Researcher: The starting design is a nanobody: QVQLQESGGGLVQAGGSLRLSCAASGSIGSFSIAGWYRQAPGKEREFVAGIAGGRGTFYADSVKGRFTISRDNAKNTVYLQMNSLKPEDTAVYYCAVQEFYRAGGSSDELTSEEYWGQGTQVTVSS

Its target is a DUF86 domain-containing protein from a Candidatus Bathyarchaeota archaeon: MAAEIAEMHETTALLSIRKREDFRENLIESIEEILSFSKVILNFLELNTPFKKSRIIECPDVFSCELEDLFGDSARGIEDLILDRLYKKINIKYEKDRNKKFEEYVHDALKLYIEYY

Structure prediction before any mutation:
């Protein structure tokens, strides 16, 4: 009884870790598909800023801030493209809200992805 | 609908300088990303330098401190100033631009297009 419950919890935790890794890959792929120079940009950010690809789903605000520094006024449009691509990849409806920040969209999508996929 | 024309290549001695230009024939908004790639014989095309619409510039490690990318929005032109040239800088240099814009009609979907120049030869003799 207790061992079976503990084994079930361990399996669920491993699945959640797997889903988080899949989600991170989908977000990185979305960035790479939207930005032609994405490999260079992401490498530049990792070398010169607090940004890390491995932490992008934990700290999406860091990515958003650095993108705004690089692209200025264009950053919002680029973020919208990335989010639209990400939501399509994970088959979740993308509903724009002008008061919602990039990191809020990423966190909401991740929560839904873990819970339902 | 945008054509890119590189110029400024040529033959130069090691230690010399060249300035490449990439002029756009169509309107390029205050957009996006522009940059330079290069391809030497028998090698894969590699990134050299890029400039983002905000203020970001990026350089390959092999050219940092020697090359400077800049842009003139009034002329729709991107420049690559190449100083302290070495024989290993010998390559065909390609300009590339990614422009973001809204596609036609009542569509609100933002889209992007990537444009490439035909290339300009840079040869650095020792």

How does it sit?

Modeller: All structures and binding changes here are computed, not measured. Numbering runs sequentially along each chain, without an antibody scheme. The binder's I33, Y37, F47, A52 and F58 cover a hydrophobic patch of target F37, V40, I41, F44, L70 and F71. In CDR3, Q98 and E114 hydrogen-bond to the target loop at S36, while F100 and L110 lie against the target helix bearing G77, I78 and L81.

Researcher: Taking the best design so far as the template, what do A52I and Q98E do?

Modeller: The pair is predicted to weaken binding and is dropped. In CDR2, isoleucine reaches target I41 and L70 as well as alanine's partner, F71. But E98 loses glutamine's hydrogen bond to the target's I34 backbone, plausibly because glutamate has no side-chain donor.

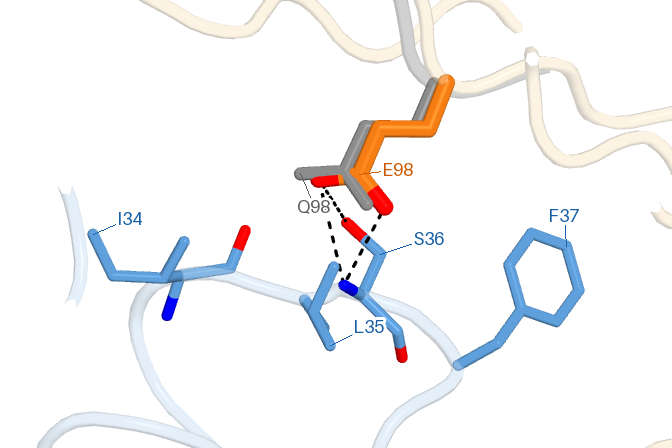
Q98E beside target I34, L35, S36 and F37, with the old side chain gray, the new one orange and target residues blue. In every panel, a dashed line is a polar contact in that particular model; some don't hold up in repeat predictions, and the text doesn't count them.

Researcher: And A52I with R102P?

Modeller: This trial is favored by the calculation and becomes the template. I52 again spans target I41, L70 and F71, probably filling hydrophobic space that alanine leaves open. Binder position 102 makes no lasting contact either way, though proline might stiffen CDR3, so neither replacement gets sole credit.

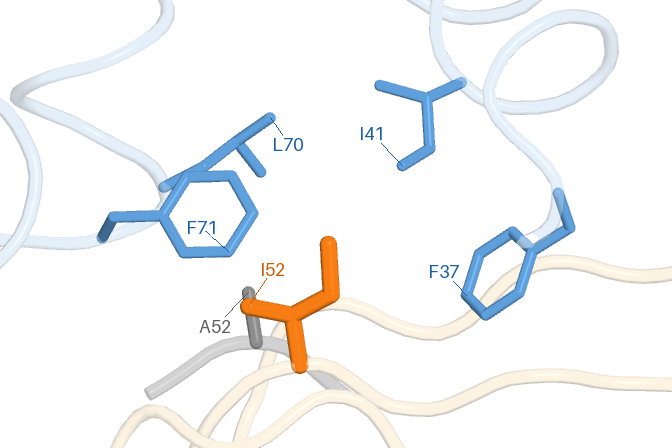
A52I with target F37, I41, L70 and F71.

Researcher: What about F31N and E114D?

Modeller: They are predicted to be beneficial together, and both stay. In CDR1, phenylalanine rests against target F71 and G72, whereas asparagine hydrogen-bonds to the F71 backbone and to S74. A small amide seems to suit this polar edge. The shorter D114 gives up the hydrogen bond to target S36.

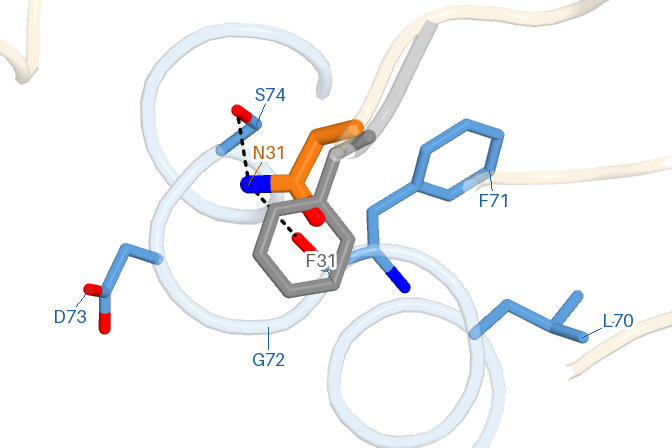
F31N with target residues L70 through S74.

Researcher: How does Q98E fare with E109D?

Modeller: It is strongly disfavored by the calculation, so the template stands. D109 preserves the salt bridge to target K96, but E98 again loses the bond to the target's I34 backbone. Binder D108 also loses its salt bridge to target R76.

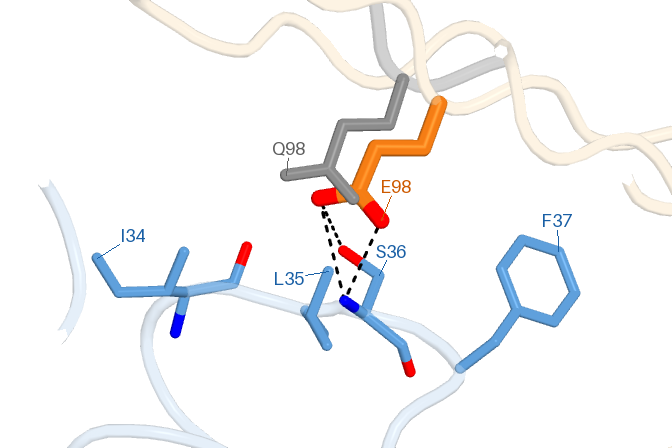
Q98E with target I34, L35, S36 and F37.

Researcher: And Q98E with S112I?

Modeller: That is computed to be unfavorable and is set aside. Unlike serine, I112 reaches target I34 and L81, yet E98 still lacks the I34 backbone bond. Setbacks with three different partners suggest that position 98 needs its donor.

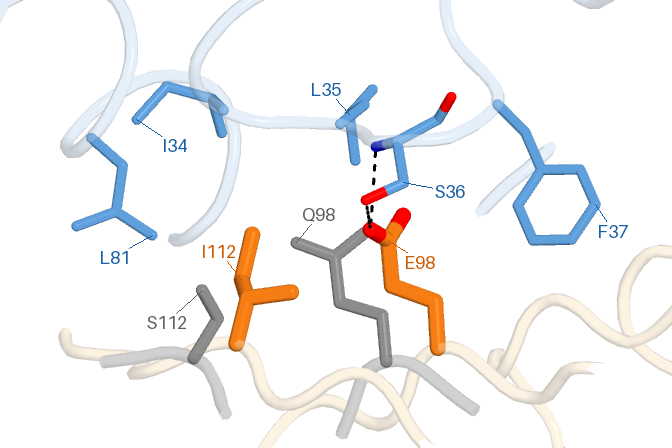
Q98E and S112I with target I34 through F37, and L81.

Researcher: What happens with I33V and G56T?

Modeller: They are predicted to strengthen binding and join the template. V33 keeps target F37 and F71 while releasing L35. Where glycine had no stable contact, T56 meets target F44 and L70, possibly extending CDR2's cover of the hydrophobic patch. Binder D114 also gains a hydrogen bond to target S36.

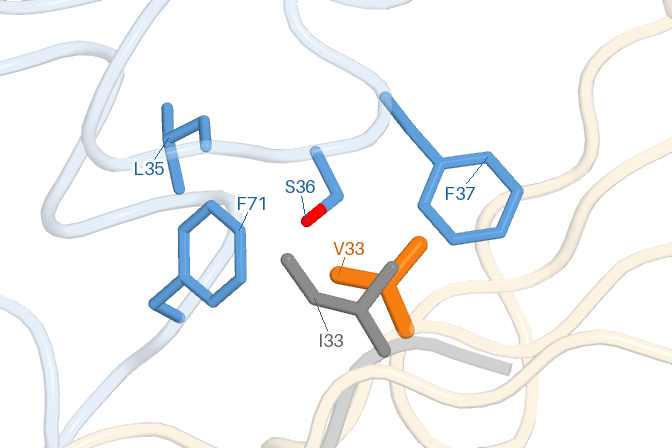
I33V with target L35, S36, F37 and F71.

Researcher: What of I52W and D114Y?

Modeller: The pair is predicted to be very harmful and is discarded. Tryptophan adds target L35 and F37 to isoleucine's contacts, and Y114 trades the bond to target S36 for backbone bonds at E33 and I34. The contacts alone don't explain the loss, though two bulky rings may crowd the interface.

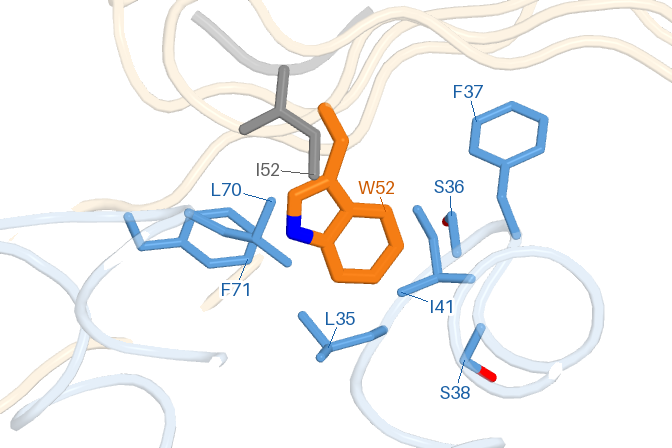
I52W with target L35 through S38, I41, L70 and F71.

Researcher: And N31F with F100N?

Modeller: These are computed to be highly unfavorable, and neither stays. Restoring F31 removes the hydrogen bond to target S74. N100 keeps target I78 but loses F71, and its polar amide probably suits these oily neighbors poorly.

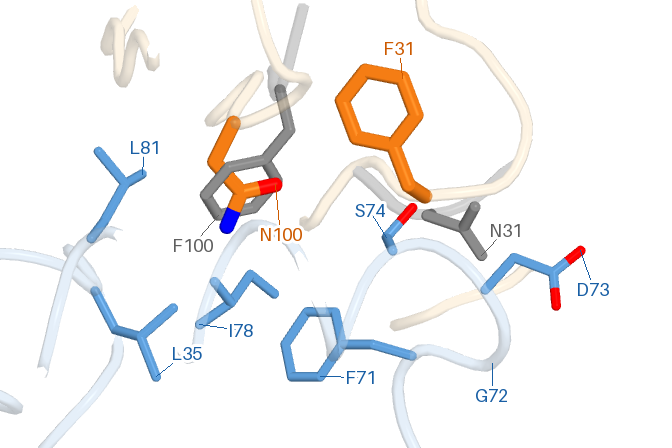
N31F and F100N with target L35, F71 through S74, I78 and L81.

Researcher: How about G35A and T57I?

Modeller: The calculation disfavors them, leaving the template unchanged. A35 presses on target F37, which glycine only grazes, and framework F47 loses its contact with that ring. Even a methyl group may disturb how the ring sits. I57 loses threonine's faint touch on target F44.

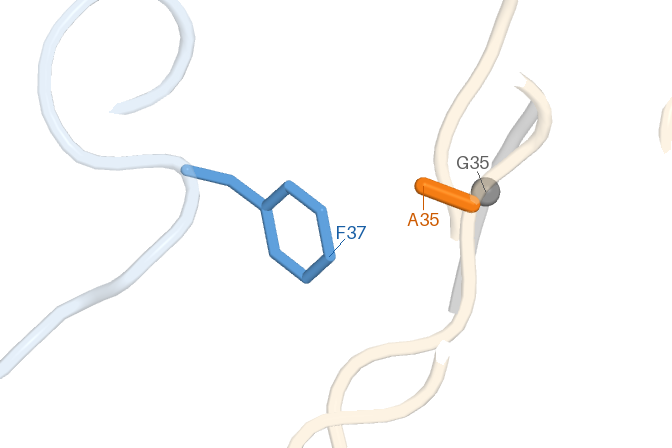
G35A with target F37.

Researcher: What do F100M and D114N give?

Modeller: They are predicted to weaken binding greatly and are dropped. N114 retains the hydrogen bond to target S36, while M100 holds target I78 but not F71. Hydrophobicity alone may be insufficient at position 100, although the lost charge at 114 could also matter.

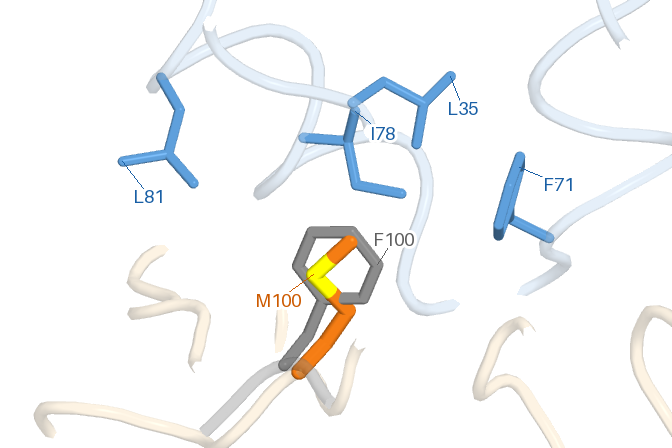
F100M with target L35, F71, I78 and L81.

Researcher: And F100Y with D114E?

Modeller: This trial is predicted to be strongly deleterious, so the template holds. E114 still bonds to target S36. Y100 keeps target I78, leaves F71, touches L81 and hydrogen-bonds to the I34 backbone. The added hydroxyl may be awkward to accommodate.

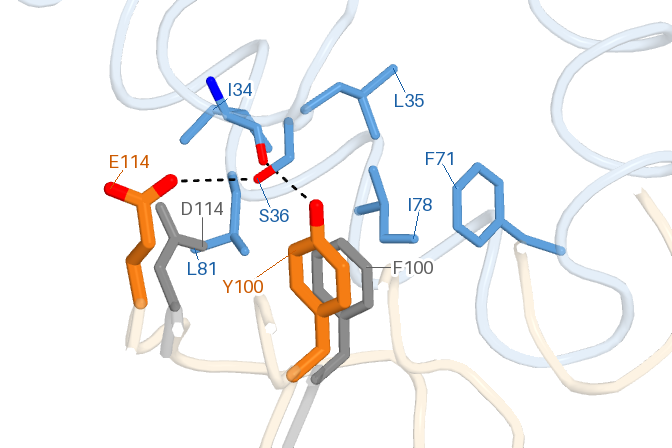
F100Y and D114E with target I34, L35, S36, F71, I78 and L81.

Researcher: What about N31Q and G35T?

Modeller: Together they are disfavored by the calculation and left out. The longer Q31 touches target F71 and S74 but loses the S74 hydrogen bond. T35 leans on target F37 while framework Y37 loses that contact, again hinting at crowding.

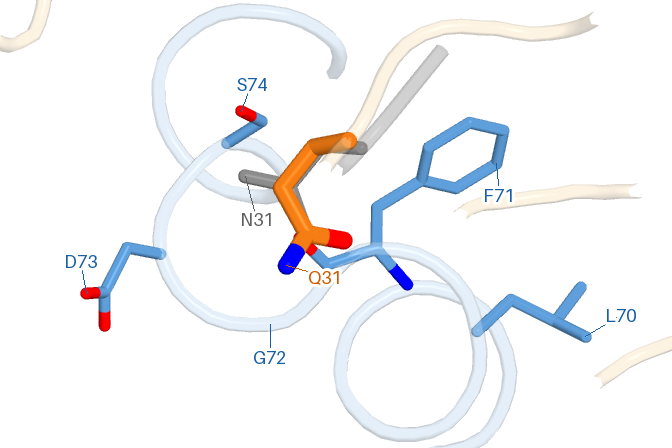
N31Q with target residues L70 through S74.

Researcher: And G35E with F100L?

Modeller: They are computed to be very unfavorable and are not kept. E35 gains a hydrogen bond to target S36 but puts a charge against the F37 ring. L100 retains only target I78, perhaps a poor substitute for phenylalanine's broad face.

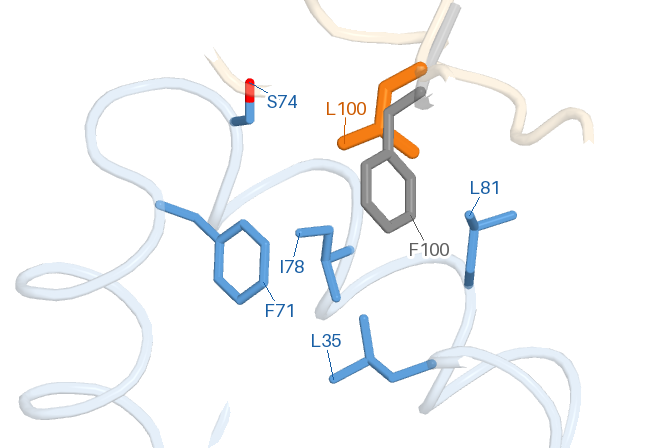
F100L with target L35, F71, S74, I78 and L81.

Researcher: How do I52F and F58M fare?

Modeller: They are predicted to be harmful, and the template stays. F52 keeps target I41 but exchanges L70 and F71 for F37 and V40, so it no longer bridges both sides of the patch. M58 meets the same target residues as phenylalanine: V40, I41 and F44.

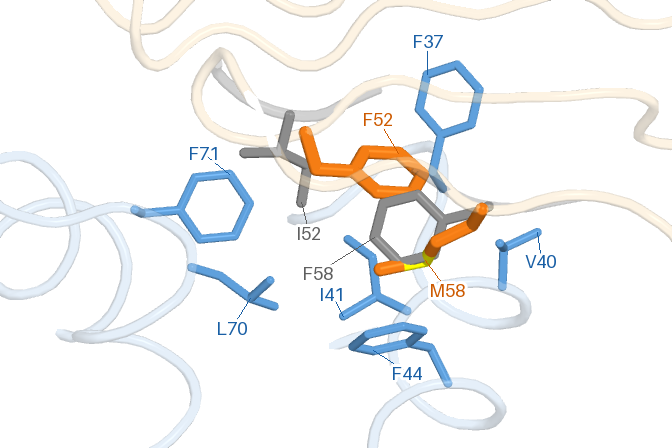
I52F and F58M with target F37, V40, I41, F44, L70 and F71.

Researcher: What follows from Q98V and L110I?

Modeller: Binding is predicted to weaken sharply, so both are dropped. V98 touches target F37 but cannot make glutamine's bonds to the I34 and S36 backbone, a likely cost. I110 stays on target G77 while shifting from S74 toward I78 and L81.

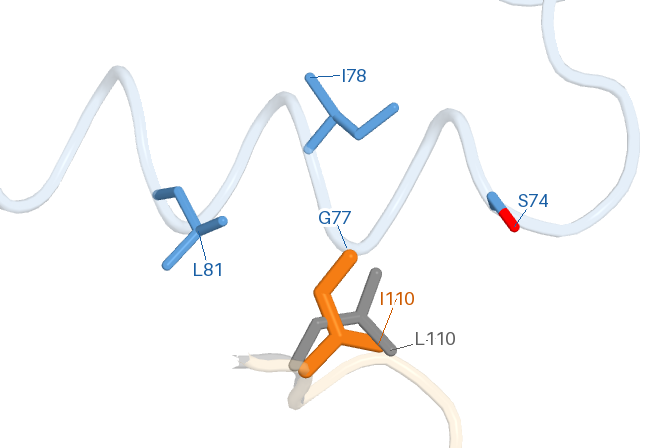
L110I with target S74, G77, I78 and L81.

Researcher: And F58W with A96I?

Modeller: The calculation strongly disfavors them, and neither is adopted. W58 keeps target V40, I41 and F44, and I96 presses on target F37, which alanine only brushes. Binder I52 loses target I41, suggesting that the extra bulk disrupts an existing fit.

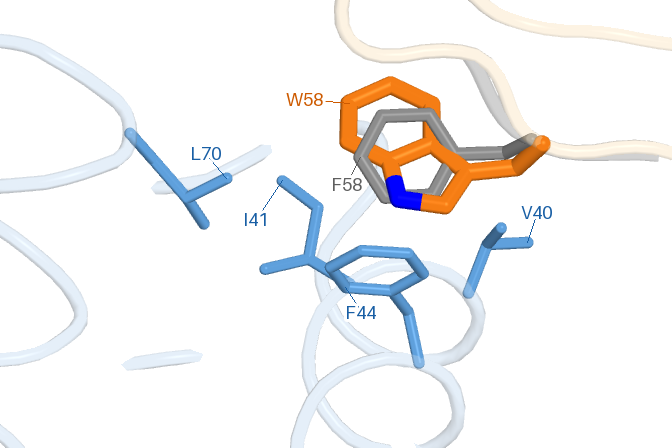
F58W with target V40, I41, F44 and L70.

Researcher: What about F100Y and L110H?

Modeller: The pair is predicted to be highly deleterious and is discarded. H110 leaves target S74, reaches L81 and hydrogen-bonds to D80, while binder N31 loses its hold on S74. Y100 keeps both target F71 and I78 this time, so losing F71 cannot explain every setback involving position 100.

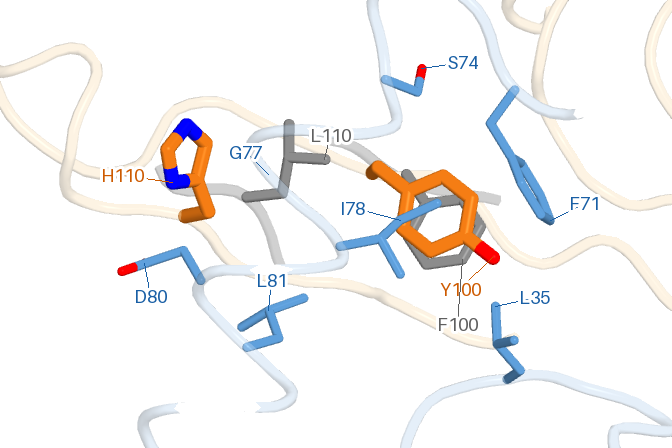
F100Y and L110H with target L35, F71, S74, G77, I78, D80 and L81.

Researcher: Which design comes out best?

Modeller: The template carrying F31N, I33V, A52I, G56T, R102P and E114D: QVQLQESGGGLVQAGGSLRLSCAASGSIGSNSVAGWYRQAPGKEREFVAGIIGGRTTFYADSVKGRFTISRDNAKNTVYLQMNSLKPEDTAVYYCAVQEFYPAGGSSDELTSEDYWGQGTQVTVSS

It is predicted to bind far better than the starting design, with a confidently modelled interface.

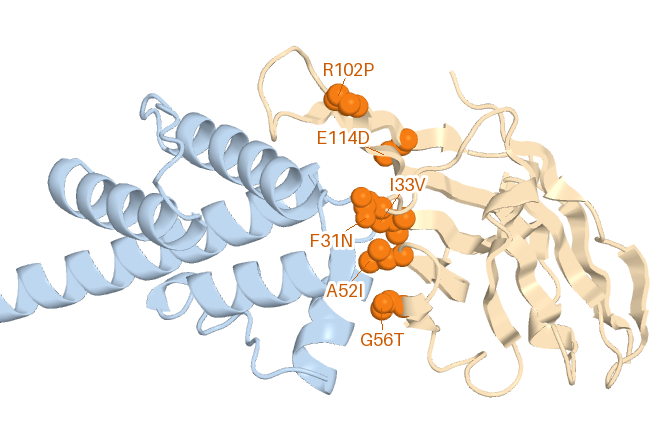
The final complex, with the target pale blue, the binder pale orange and side chains that differ from the start as orange spheres.

Researcher: So what does this target want from a binder?

Modeller: Replacements come in pairs here, so individual preferences are inferences. The predictions favor covering the target's hydrophobic patch with branched side chains at binder positions 33, 52 and 56 and phenylalanine at 58. Small G35 and A96 leave room for target F37 beside framework Y37 and F47, while binder F100 spans target F71 and I78.

Around that core they favor well-placed polar groups: N31 for target S74, Q98 for the target's I34 and S36 backbone, D114 for target S36, and an acid at 109 for target K96. They argue against removing the amide at 98, replacing F100, putting aromatics at 52, or enlarging 35, 58 or 96, even when doing so adds contacts.